# A nanobody against UBX domain-containing protein 4

The target is UBX domain-containing protein 4, in this sequence: MGHHHHHHMSTVARIQFRLPDGSSFTNQFPSDAPLEEARQFAAQTVGNTYGNFSLATMFPRREFTKEDYKKKLLDLELAPSASVVLLPAG

The starting nanobody, numbered sequentially rather than by an antibody scheme, is: QVQLQESGGGLVQAGGSLRLSCAASGSVSSNNPITWYRQAPGKQREWVATMDSDGDEYYASSVEGRFTLSRDNAKNTVYLQMNSLKPEDTAVYYCNLFSSRGTYWGQGTQVTVSS

Predicted complex (target, then binder):
Amino acid sequence: MGHHHHHHMSTVARIQFRLPDGSSFTNQFPSDAPLEEARQFAAQTVGNTYGNFSLATMFPRREFTKEDYKKKLLDLELAPSASVVLLPAG
Amino acid sequence: QVQLQESGGGLVQAGGSLRLSCAASGSVSSNNPITWYRQAPGKQREWVATMDSDGDEYYASSVEGRFTLSRDNAKNTVYLQMNSLKPEDTAVYYCNLFSSRGTYWGQGTQVTVSS
Repeated sequence: MGHHHHHHMSTVARIQFRLPDGSSFTNQFPSDAPLEEARQFAAQTVGNTYGNFSLATMFPRREFTKEDYKKKLLDLELAPSASVVLLPAG
Repeated sequence: QVQLQESGGGLVQAGGSLRLSCAASGSVSSNNPITWYRQAPGKQREWVATMDSDGDEYYASSVEGRFTLSRDNAKNTVYLQMNSLKPEDTAVYYCNLFSSRGTYWGQGTQVTVSS
């Protein structure tokens, strides 16, 4: 399904990923996708640059824990849209 | 160095099942995360499932409840059991091993699900 045009916005989460270098990229996911699906998209995009990074929100600041990665984007309040930052490992 | 070989792909009718194997050789540990991706013609490669270093399993929303990971550590092999297959599961399936030295990919195995 390509978005154009009358996607049901409540069924998607549009996530902006902010990188440590100041750049960013955006993708859409099903709102019932686990957070790990979003993290895997980011990992594929950045390769090994930041190691086994984690994700966090900024306002309020919340670094996601391992238990969060099985939770749905909707249940983490990341739908219909949100920004997250990549936090490098270590 | 690490080498990965996928197998188990083929042609199957919708509703059917296949089991894919990802056999790892070389300098591998049973604790290296193994991830399955798939790519259909004309589409971006898509994450399918991951078994992480702790043995925890994560599944894309499109496959949750239908696909199951398992591991045979004696063979350094991770399996992807794919049940209730749909035509939209048609793709080349790749396994990927993540390590601190980099990531390693297999050559892929074709899965074709006919209606």

All structures and binding effects described here are computed predictions, not experimental measurements.

## CDR2 and the target's Lys66

The first mutant, Asp52Trp, replaces a CDR2 residue that forms a salt bridge with the target's Lys66. Compared with the incumbent (the best design so far, here the starting nanobody), it is strongly disfavored by the calculation. No reliable binding mode emerges. The likely reason is that a bulky, uncharged ring fits poorly where a small carboxylate meets a lysine.

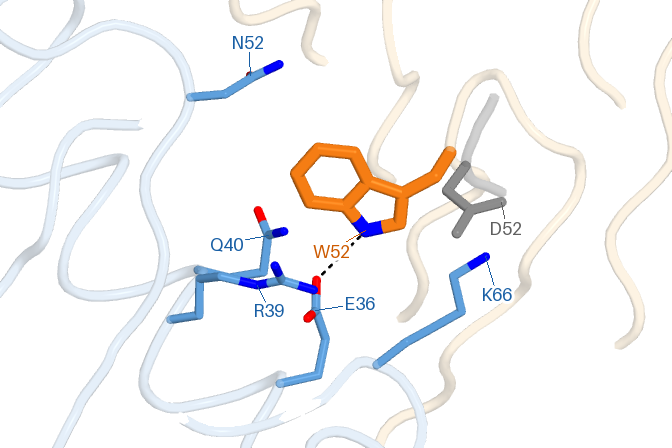
Asp52Trp, with the old side chain in gray, the new one in orange, and the target's Glu36, Arg39, Gln40, Asn52 and Lys66 in blue. Only one of the repeated predictions is pictured each time, with dashes for its possible hydrogen bonds; some don't hold up in repeat predictions, and the text doesn't count them.

Asp54Leu and Tyr58Ala come together in CDR2. Asp54 also pairs with Lys66, while Tyr58 rests against the target's Glu36, Tyr69 and Lys70. The predicted effect is large and negative, and the placement of the nanobody becomes uncertain. A charge and a broad packing surface vanish at once, so their costs cannot be separated.

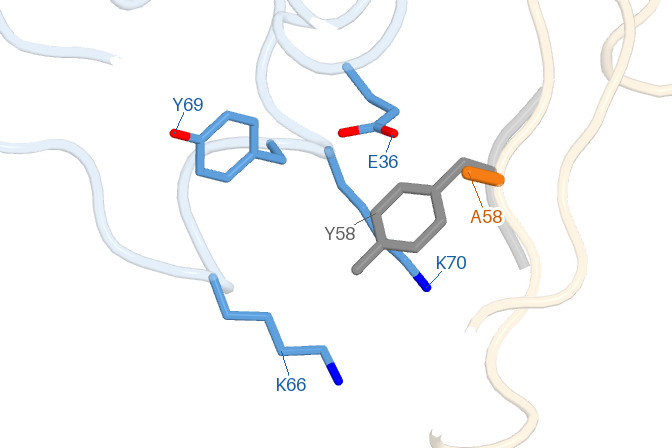
Tyr58Ala, overlaid on the incumbent's pose, with the target's Glu36, Lys66, Tyr69 and Lys70.

Tyr58Gln tests that same ring on its own. This mutant is predicted to bind far more weakly, again without a dependable pose. Glutamine can form hydrogen bonds, but it probably cannot replace a flat aromatic face lying across helical side chains.

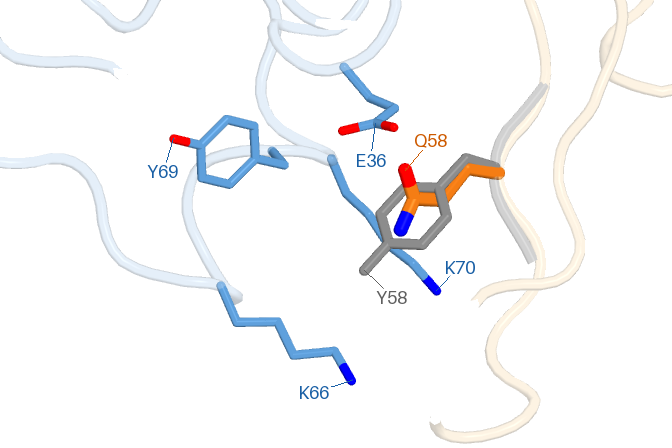
Tyr58Gln, placed on the incumbent's pose beside the target's Glu36, Lys66, Tyr69 and Lys70.

The next mutant combines Asp56Trp in CDR2 with Ser99Thr in CDR3. Asp56 lies against Lys66 and forms a salt bridge to it, whereas Ser99 has no consistent partner. The calculation favors the pair, and it becomes the incumbent.

Trp56 spreads across the target's Lys66, Glu67 and Lys70, and Thr99 grazes the target's Asn48. Elsewhere, the binder's Tyr58 gains a hydrogen bond to the Lys66 backbone, and the backbone of Ser100 gains one to Asn48. Framework Ser61 trades its backbone bond to the target's Glu37 for a bond to the Asp32 backbone. Tryptophan plausibly suits the long aliphatic stems of lysines, although neither mutation is tested alone.

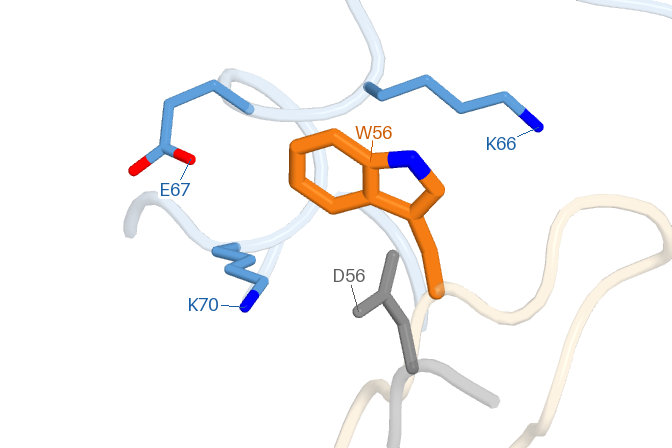
Asp56Trp with the target's Lys66, Glu67 and Lys70.

## CDR2 and CDR3 around the target's Asn48 and Asn52

Asp52Asn removes a charge facing Lys66, and Phe98His alters a CDR3 ring that contacts the target's Asn48, Gly51 and Asn52. Together they are predicted to destabilize the complex greatly. The binder's new Asn52 hydrogen-bonds to the target's Asn52 but has no salt bridge, and His98 only brushes Gly47 and Asn48. Lost charge pairing, looser packing or both may be responsible.

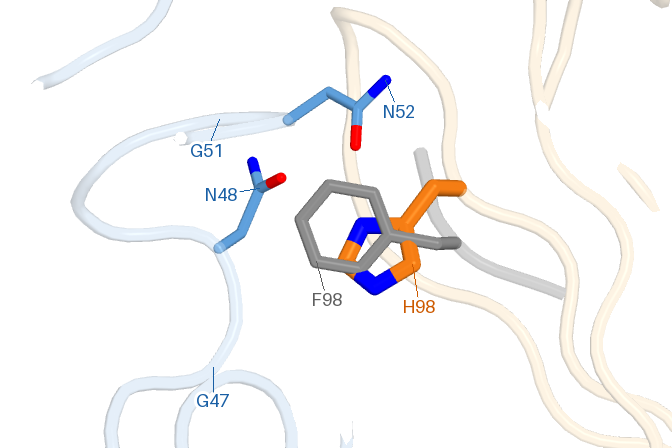
Phe98His with the target's Gly47, Asn48, Gly51 and Asn52.

Asp54Pro replaces another partner of Lys66, while Arg101Lys changes a CDR3 residue at the fringe of Asn48. The calculation strongly disfavors this mutant and finds no convincing pose. Proline seems the likelier cause, since it removes the charge and constrains the loop, whereas lysine is a conservative substitute for arginine.

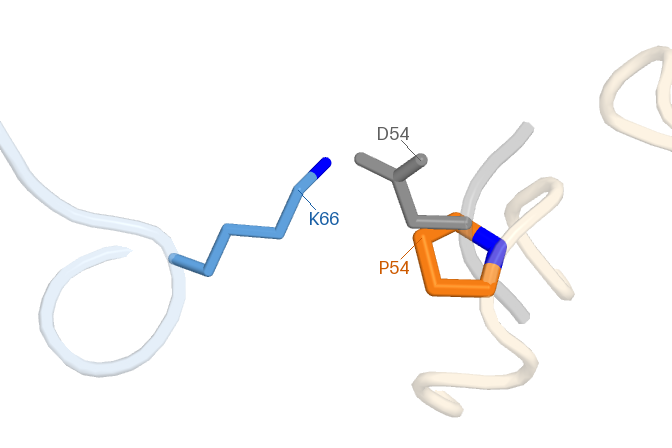
Asp54Pro with the target's Lys66.

Tyr58Arg and Tyr59Thr change neighbors in CDR2. Tyr58 now has both its ring packing and its bond to the Lys66 backbone, while Tyr59 merely skims the target's Pro34. Much weaker binding is predicted, with no settled arrangement of the chains. Arginine would put a positive charge near Lys66 and Lys70, but the loss of the ring may be explanation enough.

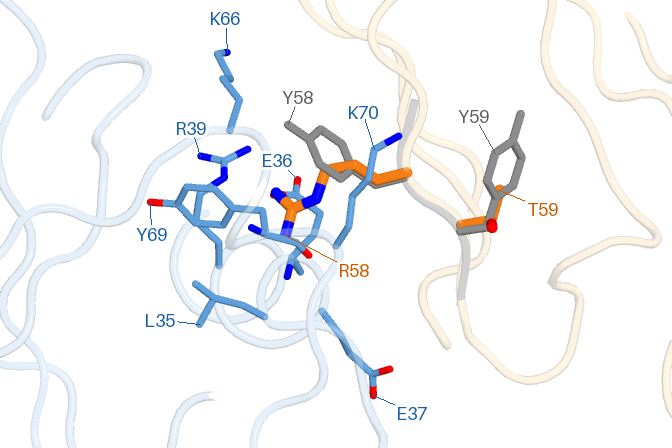
Tyr58Arg and Tyr59Thr, overlaid on the incumbent's pose, with the target's Leu35, Glu36, Glu37, Arg39, Lys66, Tyr69 and Lys70.

Asp52Glu lengthens an acid paired with Lys66, and Phe98Leu replaces the ring lying on the target's Asn48, Gly51 and Asn52. The predicted effect is positive, so both mutations are carried forward.

Glu52 forms its salt bridge with the target's Arg39 instead and hydrogen-bonds to the target's Asn52, although it comes close to the like charge of Glu36. Leu98 retains the packing on both asparagines. The binder's Thr50 shifts its hydrogen bond from Gln40 to Glu36, and Thr103 settles against Asn48. The longer acid may reach better partners, but the leucine could also account for the gain.

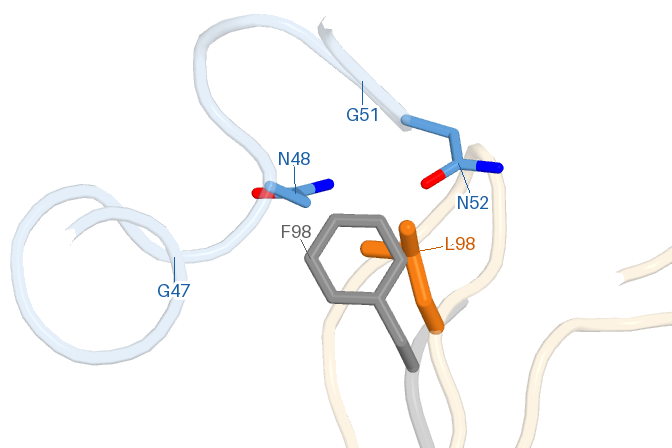
Phe98Leu with the target's Gly47, Asn48, Gly51 and Asn52.

Thr103Gln changes a CDR3 residue that sits against the target's Gly47 and Asn48. It is predicted to destabilize the complex substantially. Gln103 hydrogen-bonds to the Gly47 backbone and Thr50 regains its bond to Gln40, yet the binder loses packing between Leu98 and Asn48, Thr50 and Glu36, and Thr35 and Gln40. The long side chain appears to make its bond at the expense of the surrounding fit.

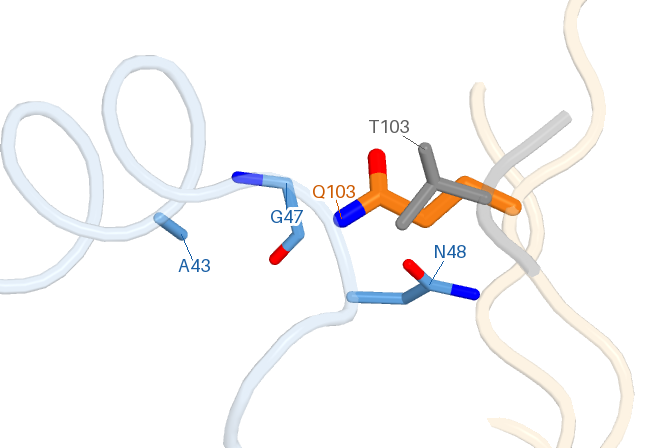
Thr103Gln with the target's Ala43, Gly47 and Asn48.

Glu52Leu is paired with Arg101Ser. Glu52 engages the target's Arg39 and Asn52, while Arg101 still has only glancing contact with Asn48. This mutant is heavily disfavored by the calculation, and its pose is unresolved. Leucine can make neither polar interaction, which fits the pattern at position 52, though the serine may contribute.

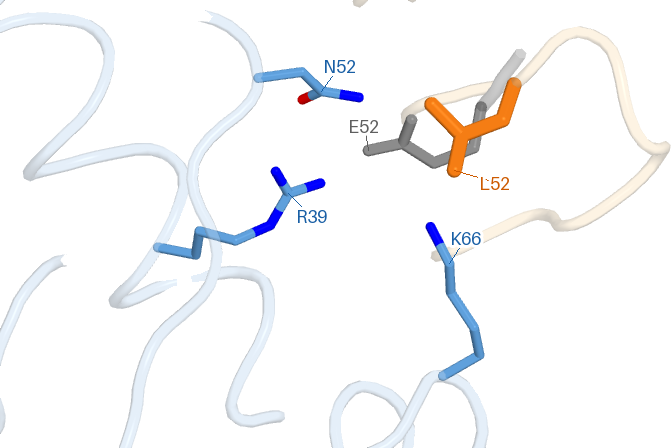
Glu52Leu, placed on the incumbent's pose, with the target's Arg39, Asn52 and Lys66.

Leu98Ile moves the branch point of the side chain lying against the target's Asn48 and Asn52. The mutant is predicted to bind more tightly and takes over as incumbent.

Ile98 keeps Asn48 and exchanges Asn52 for the target's helical Ala43. The binder's Pro33 now meets Asn52, framework Tyr37 gains a hydrogen bond to Gln44, and Tyr58 adds packing on Lys66. Thr35 and Thr103 lose some packing. Because leucine and isoleucine are equal in size, shape is the probable explanation.

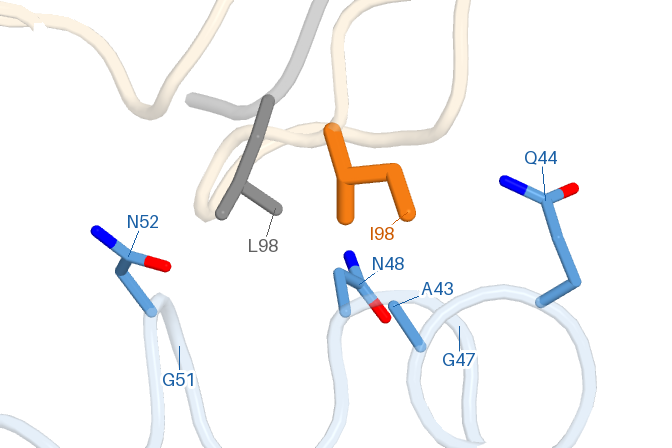
Leu98Ile with the target's Ala43, Gln44, Gly47, Asn48, Gly51 and Asn52.

Asp54Ile changes only the acid that still pairs with Lys66. The calculation disfavors it. Ile54 finds no lasting partner, and the backbone of the binder's Thr99 loses a hydrogen bond to Asn48. Although Glu52 is no longer crowded against Glu36, that relief apparently does not repay the lost interactions.

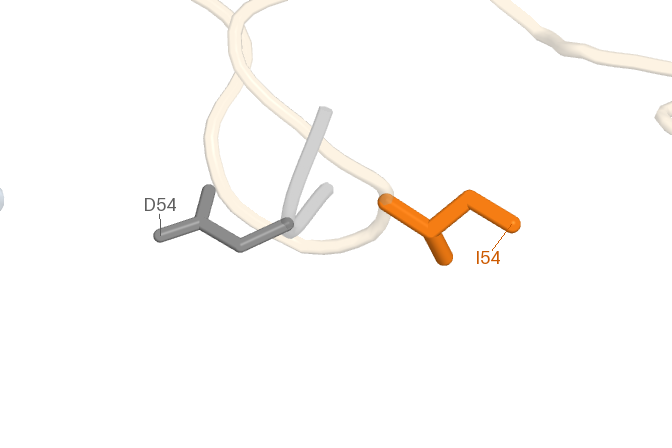
Asp54Ile, with the incumbent overlaid on the mutant's pose and no target residue near enough to be drawn.

## The CDR loops and the target's Arg39–Gln44 helix

Pro33Tyr in CDR1 is combined with Thr99Ser in CDR3. Pro33 touches the target's Asn52, and Thr99 bonds through its backbone to Asn48. The predicted effect is strongly negative. Tyr33 contacts Arg39 and Asn52 and hydrogen-bonds to Arg39 and the Phe53 backbone, while Ser99 scarcely reaches Asn48. However, the binder's Tyr37, Thr50 and Glu52 lose their bonds to the target's Gln40, Glu36 and Asn52, respectively. The new ring may disturb an established network.

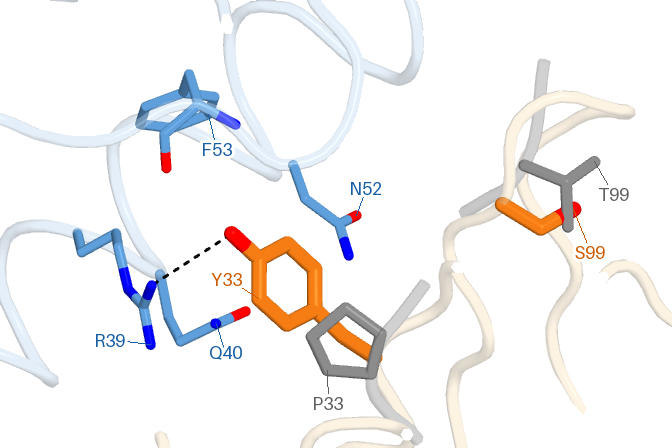
Pro33Tyr and Thr99Ser, with the target's Arg39, Gln40, Asn52 and Phe53.

Thr35Leu enlarges a CDR1 residue in light contact with the target's Gln40, and Tyr58Arg replaces the ring spanning Glu36, Lys66, Tyr69 and Lys70. The pair is predicted to bind far more weakly, and no trustworthy pose results. Since other replacements of Tyr58 behave similarly, little can be inferred about Leu35.

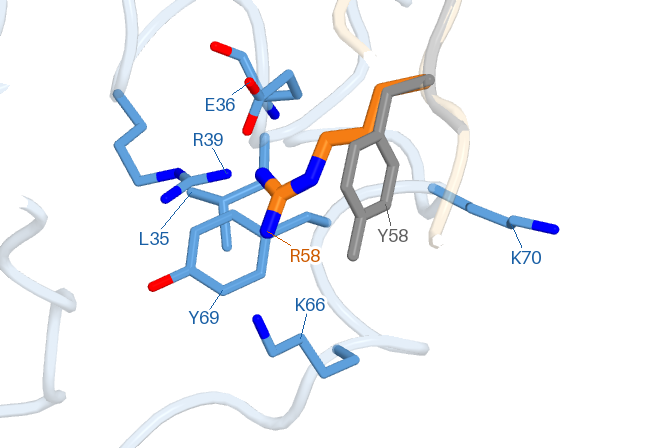
Tyr58Arg, overlaid on the incumbent's pose, with the target's Leu35, Glu36, Arg39, Lys66, Tyr69 and Lys70.

Tyr58Phe removes the hydroxyl from the residue bonded to the Lys66 backbone, while Asn96Gln lengthens a CDR3 residue that hydrogen-bonds to the target's Gln44. Marked destabilization of the complex is predicted. Phe58 stays on Glu36, Tyr69 and Lys70 but loses Lys66, and Gln96 makes no steady contact. Tyr37 also loses its bond to Gln44, and new backbone bonds elsewhere seem not to compensate. The ring may suffice to hold a pose, but the penalty cannot be assigned to either mutation.

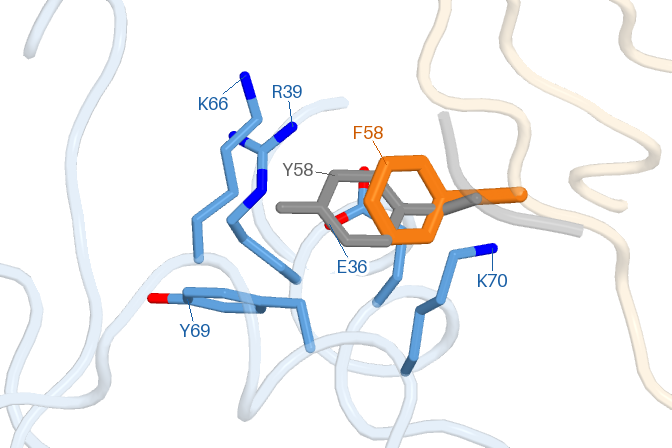
Tyr58Phe with the target's Glu36, Arg39, Lys66, Tyr69 and Lys70.

Gly102Ala and Thr103Asn alter CDR3 residues that graze Asn48 and, for Thr103, Gly47. Predicted binding is essentially unchanged, and the incumbent stays. Ala102 remains peripheral, Asn103 hydrogen-bonds to Gln44, and the backbone bond to Asn48 passes from Thr99 to Arg101. This edge may accommodate compact side chains more readily than the longer glutamine.

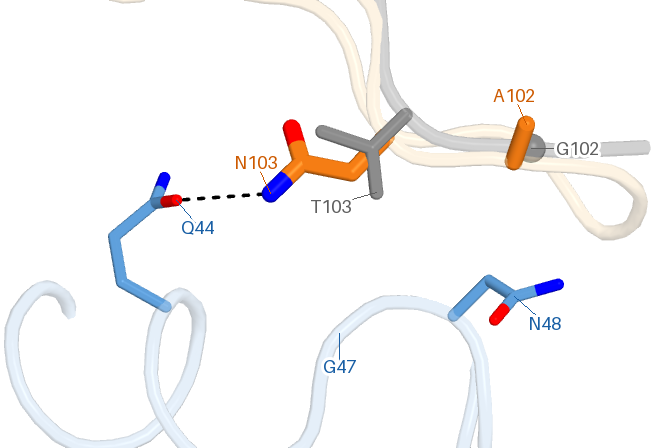
Thr103Asn and Gly102Ala with the target's Gln44, Gly47 and Asn48.

Pro33Tyr now appears alone, again replacing the proline beside the target's Asn52. It is strongly disfavored by the calculation. Tyr33 lies across Arg39, Gln40, Ala43 and Asn52, bonding to Asn52 and the Phe53 backbone. As before, the binder's Tyr37 loses its bond to Gln40, and Glu52 its bond to Asn52. The tyrosine is thus sufficient for a large penalty, probably because it displaces useful interactions or removes proline's restraint on the loop.

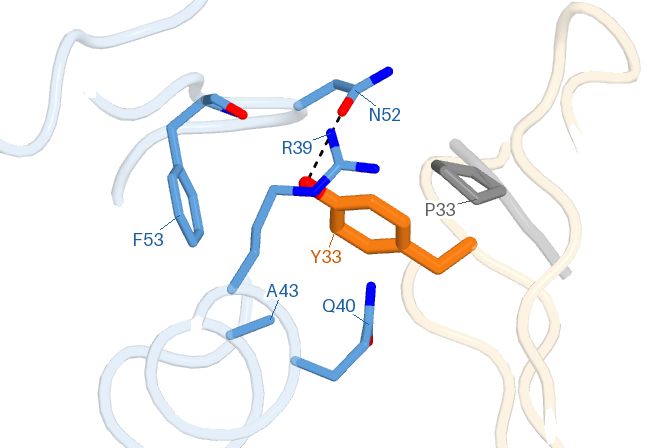
Pro33Tyr with the target's Arg39, Gln40, Ala43, Asn52 and Phe53.

## The whole interface

The best design carries Asp52Glu, Asp56Trp, Phe98Ile and Ser99Thr. It has a confidently modelled interface and is predicted to bind much more tightly than the starting nanobody.

Its sequence is: QVQLQESGGGLVQAGGSLRLSCAASGSVSSNNPITWYRQAPGKQREWVATMESDGWEYYASSVEGRFTLSRDNAKNTVYLQMNSLKPEDTAVYYCNLITSRGTYWGQGTQVTVSS

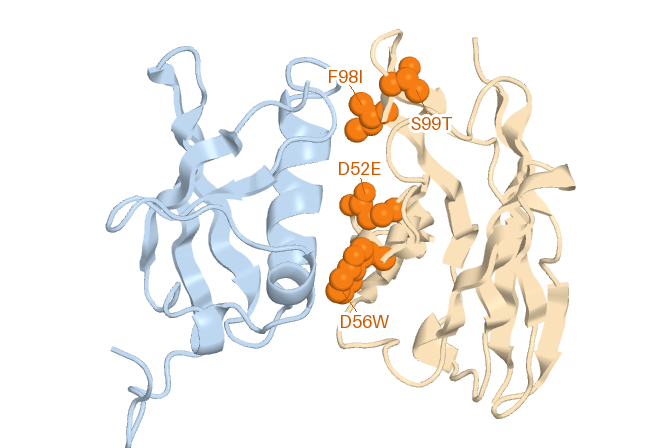
The final complex, with the target in pale blue, the binder in pale orange and the side chains that differ from the start as orange spheres.

On the target's Lys66–Lys70 helix, the predictions favor aromatic packing alongside an acid: Tyr58, Asp54 and, on the evidence of a paired mutation, Trp56. Position 52 appears to need an acid too, with glutamate reaching the target's Arg39 and Asn52. Near Ala43 and Asn48, they favor a branched hydrophobic residue at position 98, particularly isoleucine, with the backbone of Thr99 and Ser100 bonding to Asn48.

Along the Glu36–Gln44 helix, the binder's Tyr37, Trp47, Thr50, Asn96 and Trp105 supply packing and hydrogen bonds, although none is tested alone. The predictions argue against uncharged residues at 52 or 54, nonaromatic residues at 58, tyrosine at 33 and glutamine at 103. They favor keeping the existing fit over adding contacts that disrupt it.